The target is the addiction module toxin RelE from the Microgenomates group, possibly a single domain of it: MYYVAASGHIPVADFLNAAGPKIKSKALRILMHVEEYGLHAVISHIKKLSGTPIWEIRILGTDSVRILFITEIDKHVLLLHAFYKKTQKTPAKDIAVALNRLDEYRGRT

The starting design is a 69-residue minibinder: MEPFEGLTEEQREILIEALKAFERSGYNSEGYAIAIFFAQVIKHPEVFKDVSDERIEEIAKKVYKEYLQ

A model of the two together, with the target as the first chain:
């Protein structure tokens, strides 16, 4: 499930569309496996970010794309933020973006 | 001494809200404290336009060390 901004924009989808067809195809393939088989099918592609509720999906390729997400009740995945990871550590600013979107999402209902 | 030294009253009040959010979260790590502080800064870009990212991170680290461990 994608986070949808109040404007109607879908940040993760917009990012993947801008990233180009190779990256988009790789990302959609992983996300489709998550939808069909759950997170266990992609265990080698995900990590929990220590000390946070946030998980990270790694899209293998030349550009080091990452998608930040949370799991909800009943194993639903909420995709919050996509970015290019330029360092080994996930930047605090990217985590902050994901946290703000999560708070906004939960505040709607 | 005071981790918020040199900030305006408005900047201080917003970062105190970050501290309250961190305490309510149930998570206790320096990385999460830094992220929660940046989450408030991103919500208020005009208020923090003259405060560097490095200063924000420094404040969050000091608050974590001195008050939250």
């Amino acid at each position: 499930m994608y986070y949808v901004a109040a404007s109607g924009h879908i940040p993760v989808a917009d990012f993947l569309n801008a990233a180009g067809p190779k990256i988009k195809s790789k990302a959609l393939r992983i996300l489709m496996h998550v939808e069909e088989y759950g997170l266990h099918a992609v265990i080698s592609h995900i990590k929990k970010l220590s000390g946070t509720p946030i998980w990270e999906i790694r899209i293998l390729g030349t550009d080091s794309v990452r998608i930040l997400f949370i799991t909800e009740i009943d194993k639903h995945v909420l995709l919050l933020h996509a970015f290019y990871k330029k360092t080994q550590k996930t930047p605090a600013k990217d985590i902050a973006v994901a946290l703000n979107r999560l708070d906004e999402y939960r505040g709607r209902t | 001494m005071e981790p918020f030294e040199g900030l305006t009253e408005e900047q201080r009040e917003i970062l105190i809200e970050a501290l309250k959010a961190f305490e309510r979260s149930g998570y206790n790590s320096e990385g999460y404290a830094i992220a929660i502080f940046f989450a408030q800064v991103i919500k208020h870009p005009e208020v923090f336009k003259d405060v560097s990212d490095e200063r924000i991170e420094e404040i969050a680290k000091k608050v974590y060390k001195e008050y939250l461990q």

The site combines a target loop, S50 to P53, with a helical surface running from A92 to D103. The binder lays Y27 and Y32 against the loop and its second helix along the helical surface, while D53, on its third helix, forms a salt bridge with target K93. All structures and binding outcomes here come from computation, and none is an experimental measurement. Each candidate is built on the template, meaning the best design so far, and judged against it.

## Candidate 1

With A to K at position 39, binding is predicted to be reduced. In the template, this alanine on the second helix rests against target A96, and its backbone hydrogen-bonds to N100. The variant cannot be placed reliably, so the lysine's contacts are unknown.

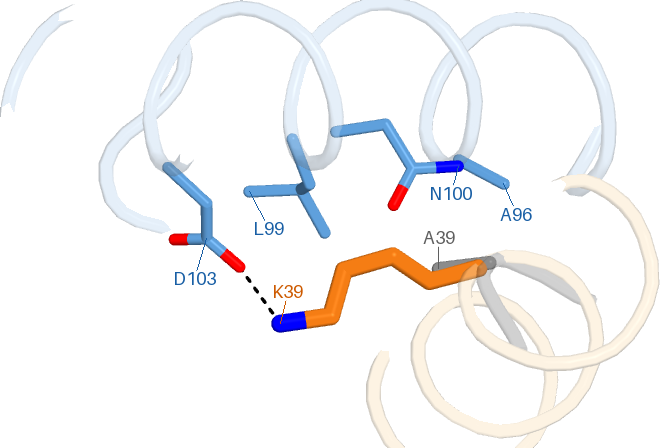
A to K at position 39 near target A96, L99, N100 and D103, with the old side chain gray, the new one orange and target residues blue. Here and below, any dashes link polar atoms that lie close in one sampled model; some don't hold up in repeat predictions, and the text doesn't count them.

## Candidate 2

The variant with S to H at position 29 and K to Q at position 43 is predicted to bind less avidly than the template. Binder S29, in a loop, grazes target S50 and G51, while K43 leans on N100. The new arrangement is too uncertain to implicate either swap.

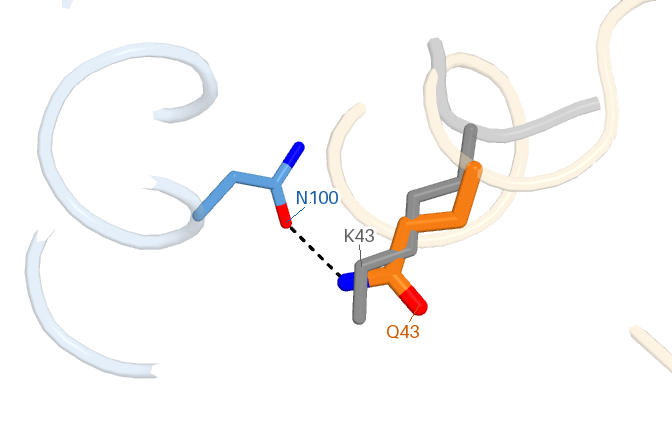
K to Q at position 43, beside target N100.

## Candidate 3

Under A to R at position 35, computed binding is worse. The alanine sits mid-helix against target I95, plausibly a poor place for a long, charged side chain, though no dependable model of the complex emerges.

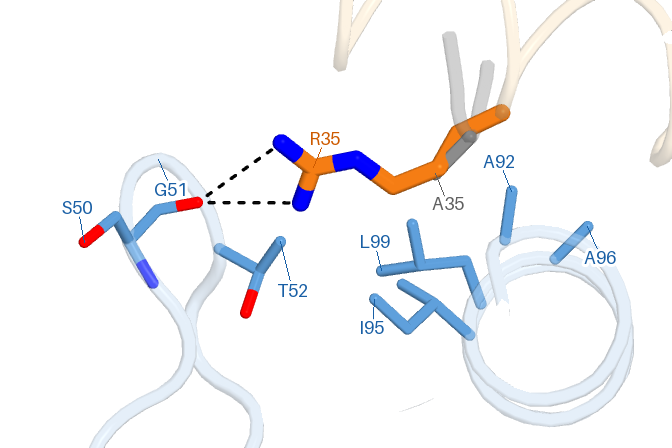
A to R at position 35, with target S50, G51, T52, A92, I95, A96 and L99.

## Candidate 4

With A to M at position 35, binding is again expected to fall, and the placement is unresolved. Methionine should suit target I95 chemically, so its loss alongside arginine suggests a shortage of room.

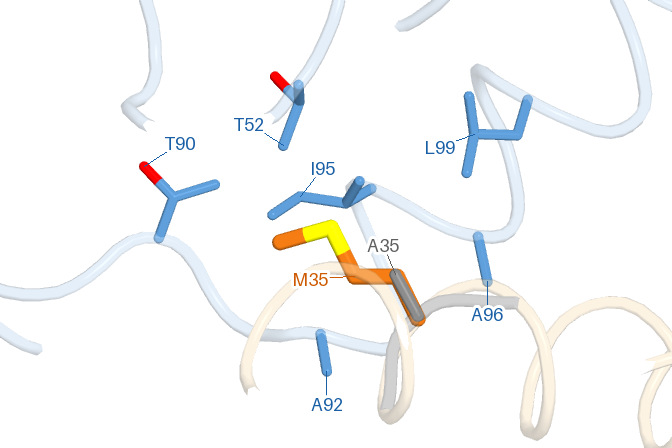
A to M at position 35, laid onto the template's pose, with target T52, T90, A92, I95, A96 and L99.

## Candidate 5

The variant with I to W at position 36 and K to H at position 43 is expected to bind less avidly. Binder I36 touches target L99, and K43 touches N100. Either ring might fit badly, but the modelled complex is too doubtful to tell.

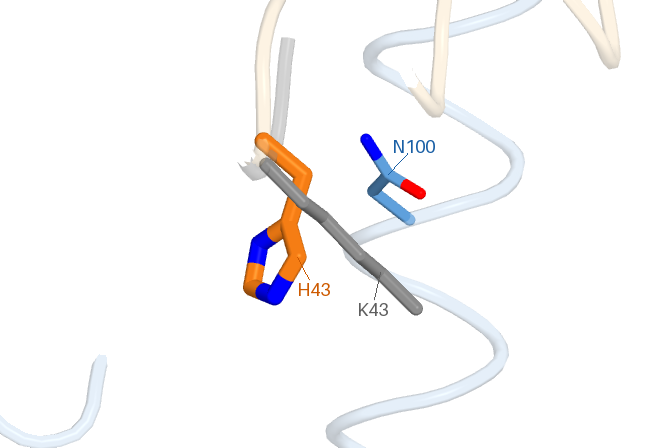
K to H at position 43, laid onto the template's pose, beside target N100.

## Candidate 6

Under L to A at position 19 and A to K at position 39, predicted binding is better. Where alanine met target A96, K39 lies along L99 and N100 and makes a salt bridge with D103. Binder I42 comes against A96, V97 and N100, while I36 and K43 lose their packing against L99 and N100, respectively.

The same lysine lost on its own, so the swap at 19 matters here. Yet that position, on the first helix, has no lasting target contact before or after. Perhaps the smaller residue lets the helices settle differently. Both swaps enter the template.

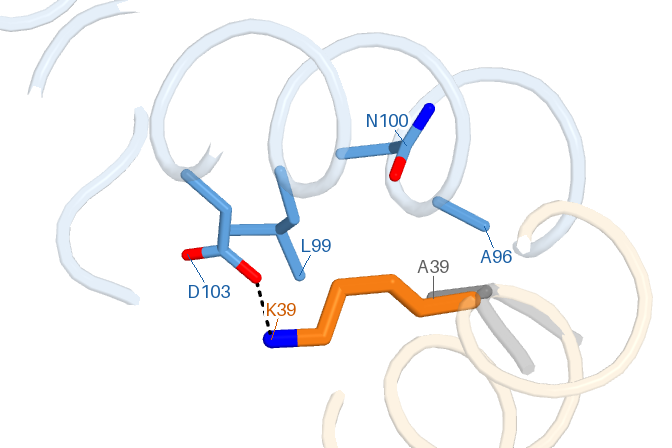
A to K at position 39, with target A96, L99, N100 and D103.

## Candidate 7

With S to P at position 29 and F to W at position 38, binding is predicted to be greatly reduced. Proline could constrain the loop near target G51, and tryptophan could crowd the spot where F38 meets A92 and K93. Without a trustworthy placement, both remain conjecture.

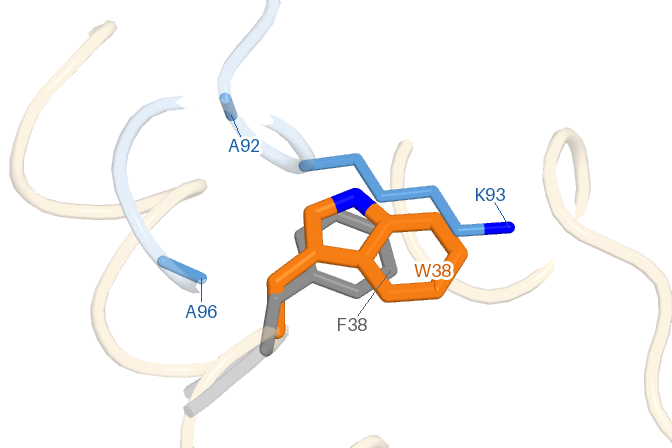
F to W at position 38, with target A92, K93 and A96.

## Candidate 8

The variant with G to L at position 31 is predicted to bind more avidly than the template. Glycine only brushes target A92, whereas leucine nestles against A92 and I95. It probably fills a vacant hydrophobic patch, and may also steady the binder's second helix. Binder S29 gains a hydrogen bond to the G51 backbone, and K43 trades its hydrogen bond to N100 for packing. L31 is carried forward.

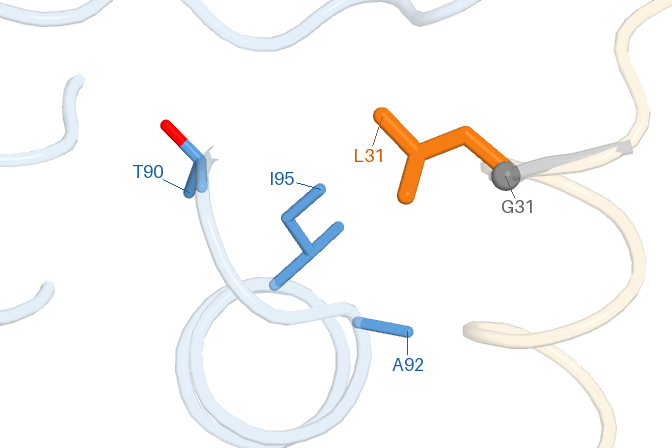
G to L at position 31, with target T90, A92 and I95.

## Candidate 9

Under I to K at position 42 and D to R at position 53, computed binding is worse. Binder I42 sits snugly against target A96 and V97, but lysine merely skims them and N100. Arginine replaces the salt bridge to target K93 with a close approach of positive charges. Either change could account for the loss.

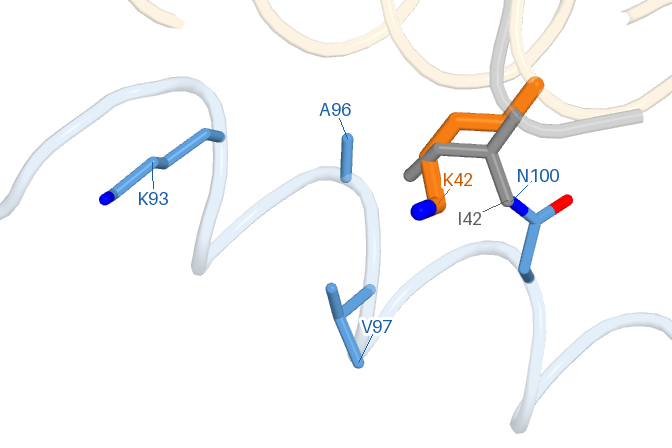
I to K at position 42, with target K93, A96, V97 and N100.

## Candidate 10

With I to Q at position 42 and K to R at position 43, binding is predicted to be enhanced. Glutamine keeps isoleucine's contact with target A96 and adds hydrogen bonds to N100 and the backbone of K93 and V97. R43 gives up lysine's salt bridge to D103 but hydrogen-bonds to N100 while still leaning on it, and the binder's K39 backbone also bonds to N100. This polar network plausibly explains the gain, though the swaps cannot be credited separately. Both join the template.

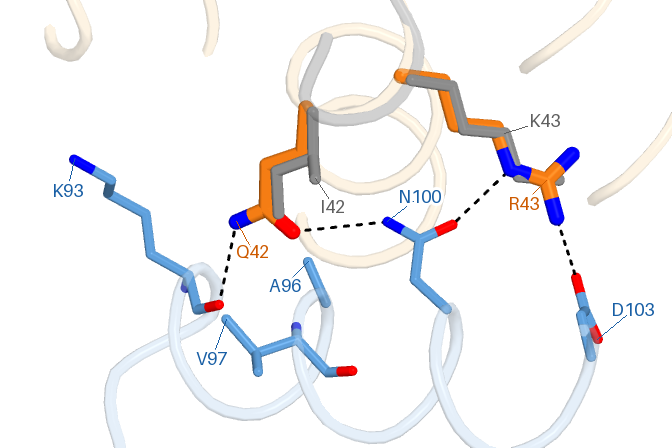
I to Q at position 42 and K to R at position 43, with target K93, A96, V97, N100 and D103.

## Candidate 11

The variant with L to F at position 31 and D to S at position 53 is expected to bind less avidly. Phenylalanine retains target A92 and I95 and also reaches T52 and P91, while serine holds K93 by a hydrogen bond instead of a salt bridge. The lost charge pairing may outweigh the broader contact, or the ring may fit less comfortably.

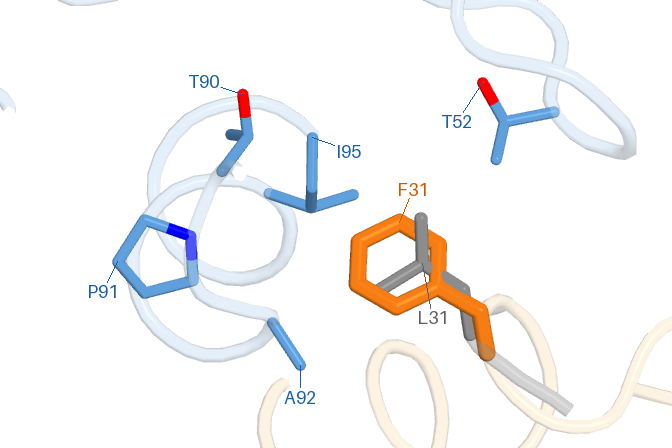
L to F at position 31, with target T52, T90, P91, A92 and I95.

## Candidate 12

Under S to D at position 29 and D to E at position 53, predicted binding is much worse. Aspartate still touches target G51 but loses serine's hydrogen bond to its backbone, which may leave a charge poorly compensated. Glutamate preserves the packing and salt bridge with K93. The contacts point toward position 29, although neither swap is tested alone.

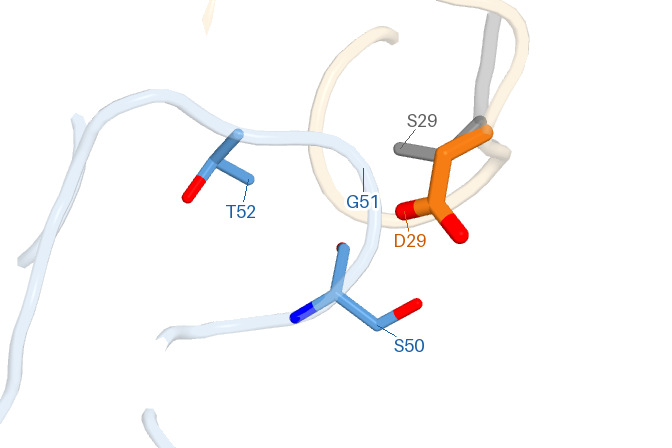
S to D at position 29, with target S50, G51 and T52.

## Candidate 13

With Y to F at position 27 and K to Y at position 39, binding is expected to drop sharply. Phenylalanine covers target G51, T52 and P53 as tyrosine does. Y39 stays against L99 and N100, but loses A96 and offers D103 a hydrogen bond in place of the salt bridge. Losing that charge is a plausible cause, though the missing hydroxyl at 27 may contribute.

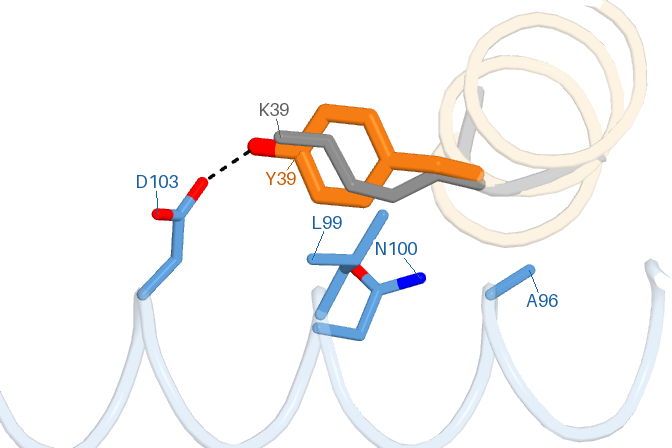
K to Y at position 39, with target A96, L99, N100 and D103.

## Candidate 14

The variant with Y to H at position 27 and D to G at position 53 is predicted to bind far less avidly. Histidine meets the same target loop residues with a smaller, more polar ring. Glycine hardly reaches K93, forfeits the salt bridge and may loosen the binder's third helix.

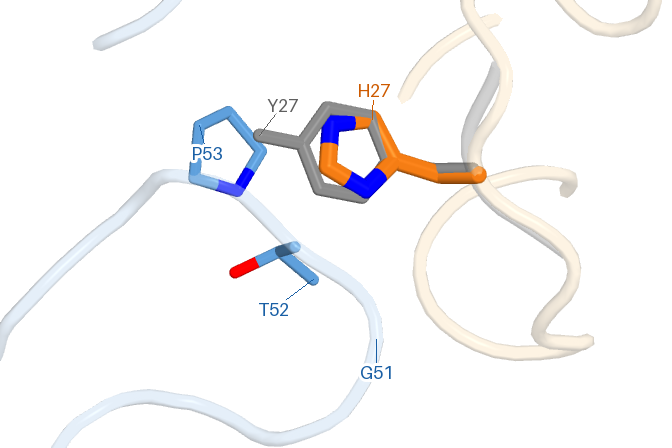
Y to H at position 27, with target G51, T52 and P53.

## Candidate 15

Under A to V at position 35 and F to L at position 38, computed binding is much worse. In the template, A35 fits against target A92 and I95, and F38 against A92 and K93. The variant has no credible placement, though crowding by valine would agree with the earlier losses at 35.

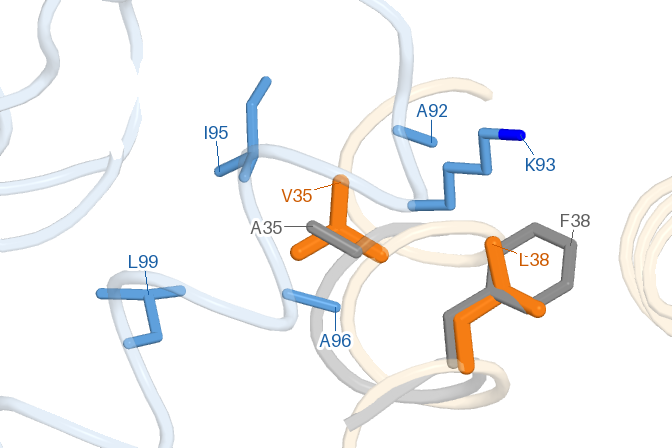
A to V at position 35 and F to L at position 38, with target A92, K93, I95, A96 and L99.

## Candidate 16

With N to G at position 28, binding is predicted to be reduced. This loop asparagine has no persistent target contact, and glycine just grazes G51, while binder F38 loses touch with A92. Extra loop flexibility might be responsible, but the contacts explain little.

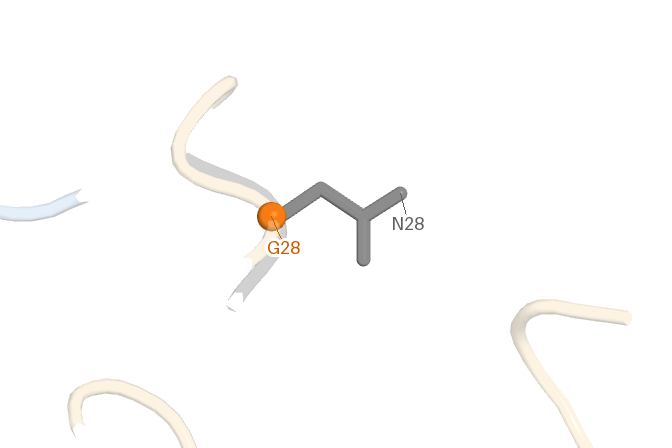
N to G at position 28, with no target residue near enough to be drawn.

## What the target wants

The best design is candidate 10, which carries A19, L31, K39, Q42 and R43. Its interface is modelled with confidence, and its predicted binding is far better than that of the starting design.

Its sequence is: MEPFEGLTEEQREILIEAAKAFERSGYNSELYAIAIFFKQVQRHPEVFKDVSDERIEEIAKKVYKEYLQ

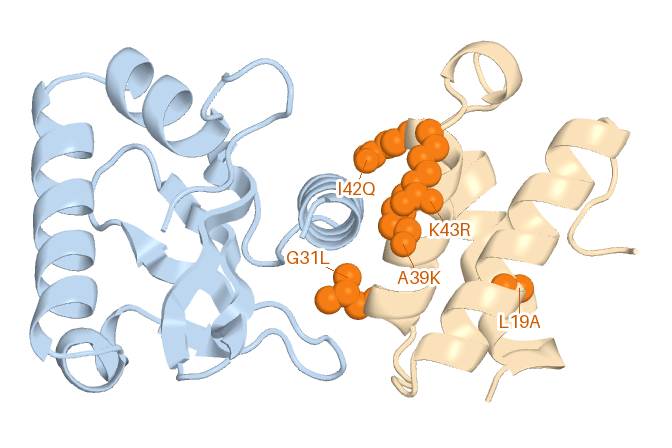
The whole final complex, with the target pale blue, the binder pale orange and side chains that differ from the start as orange spheres.

The predictions favor a hydrophobic center, with binder L31, I34, a small A35 and an aromatic F38 gathered around target A92 and I95. At the target loop, they favor tyrosines at 27 and 32 against T52 and P53, with S29 hydrogen-bonding to the G51 backbone and N28 retained. Along the target helix, they favor Q42 and R43 as hydrogen-bond partners for N100, and complementary charges on either side: binder D53 for K93, and K39 for D103, the lysine helping only in company with A19.

The clearest thing to avoid is a larger side chain at 35. Variants that replace S29 or F38, or give up D53 or K39, are also predicted to bind less well, although each of those swaps comes paired with another, so its individual cost is uncertain.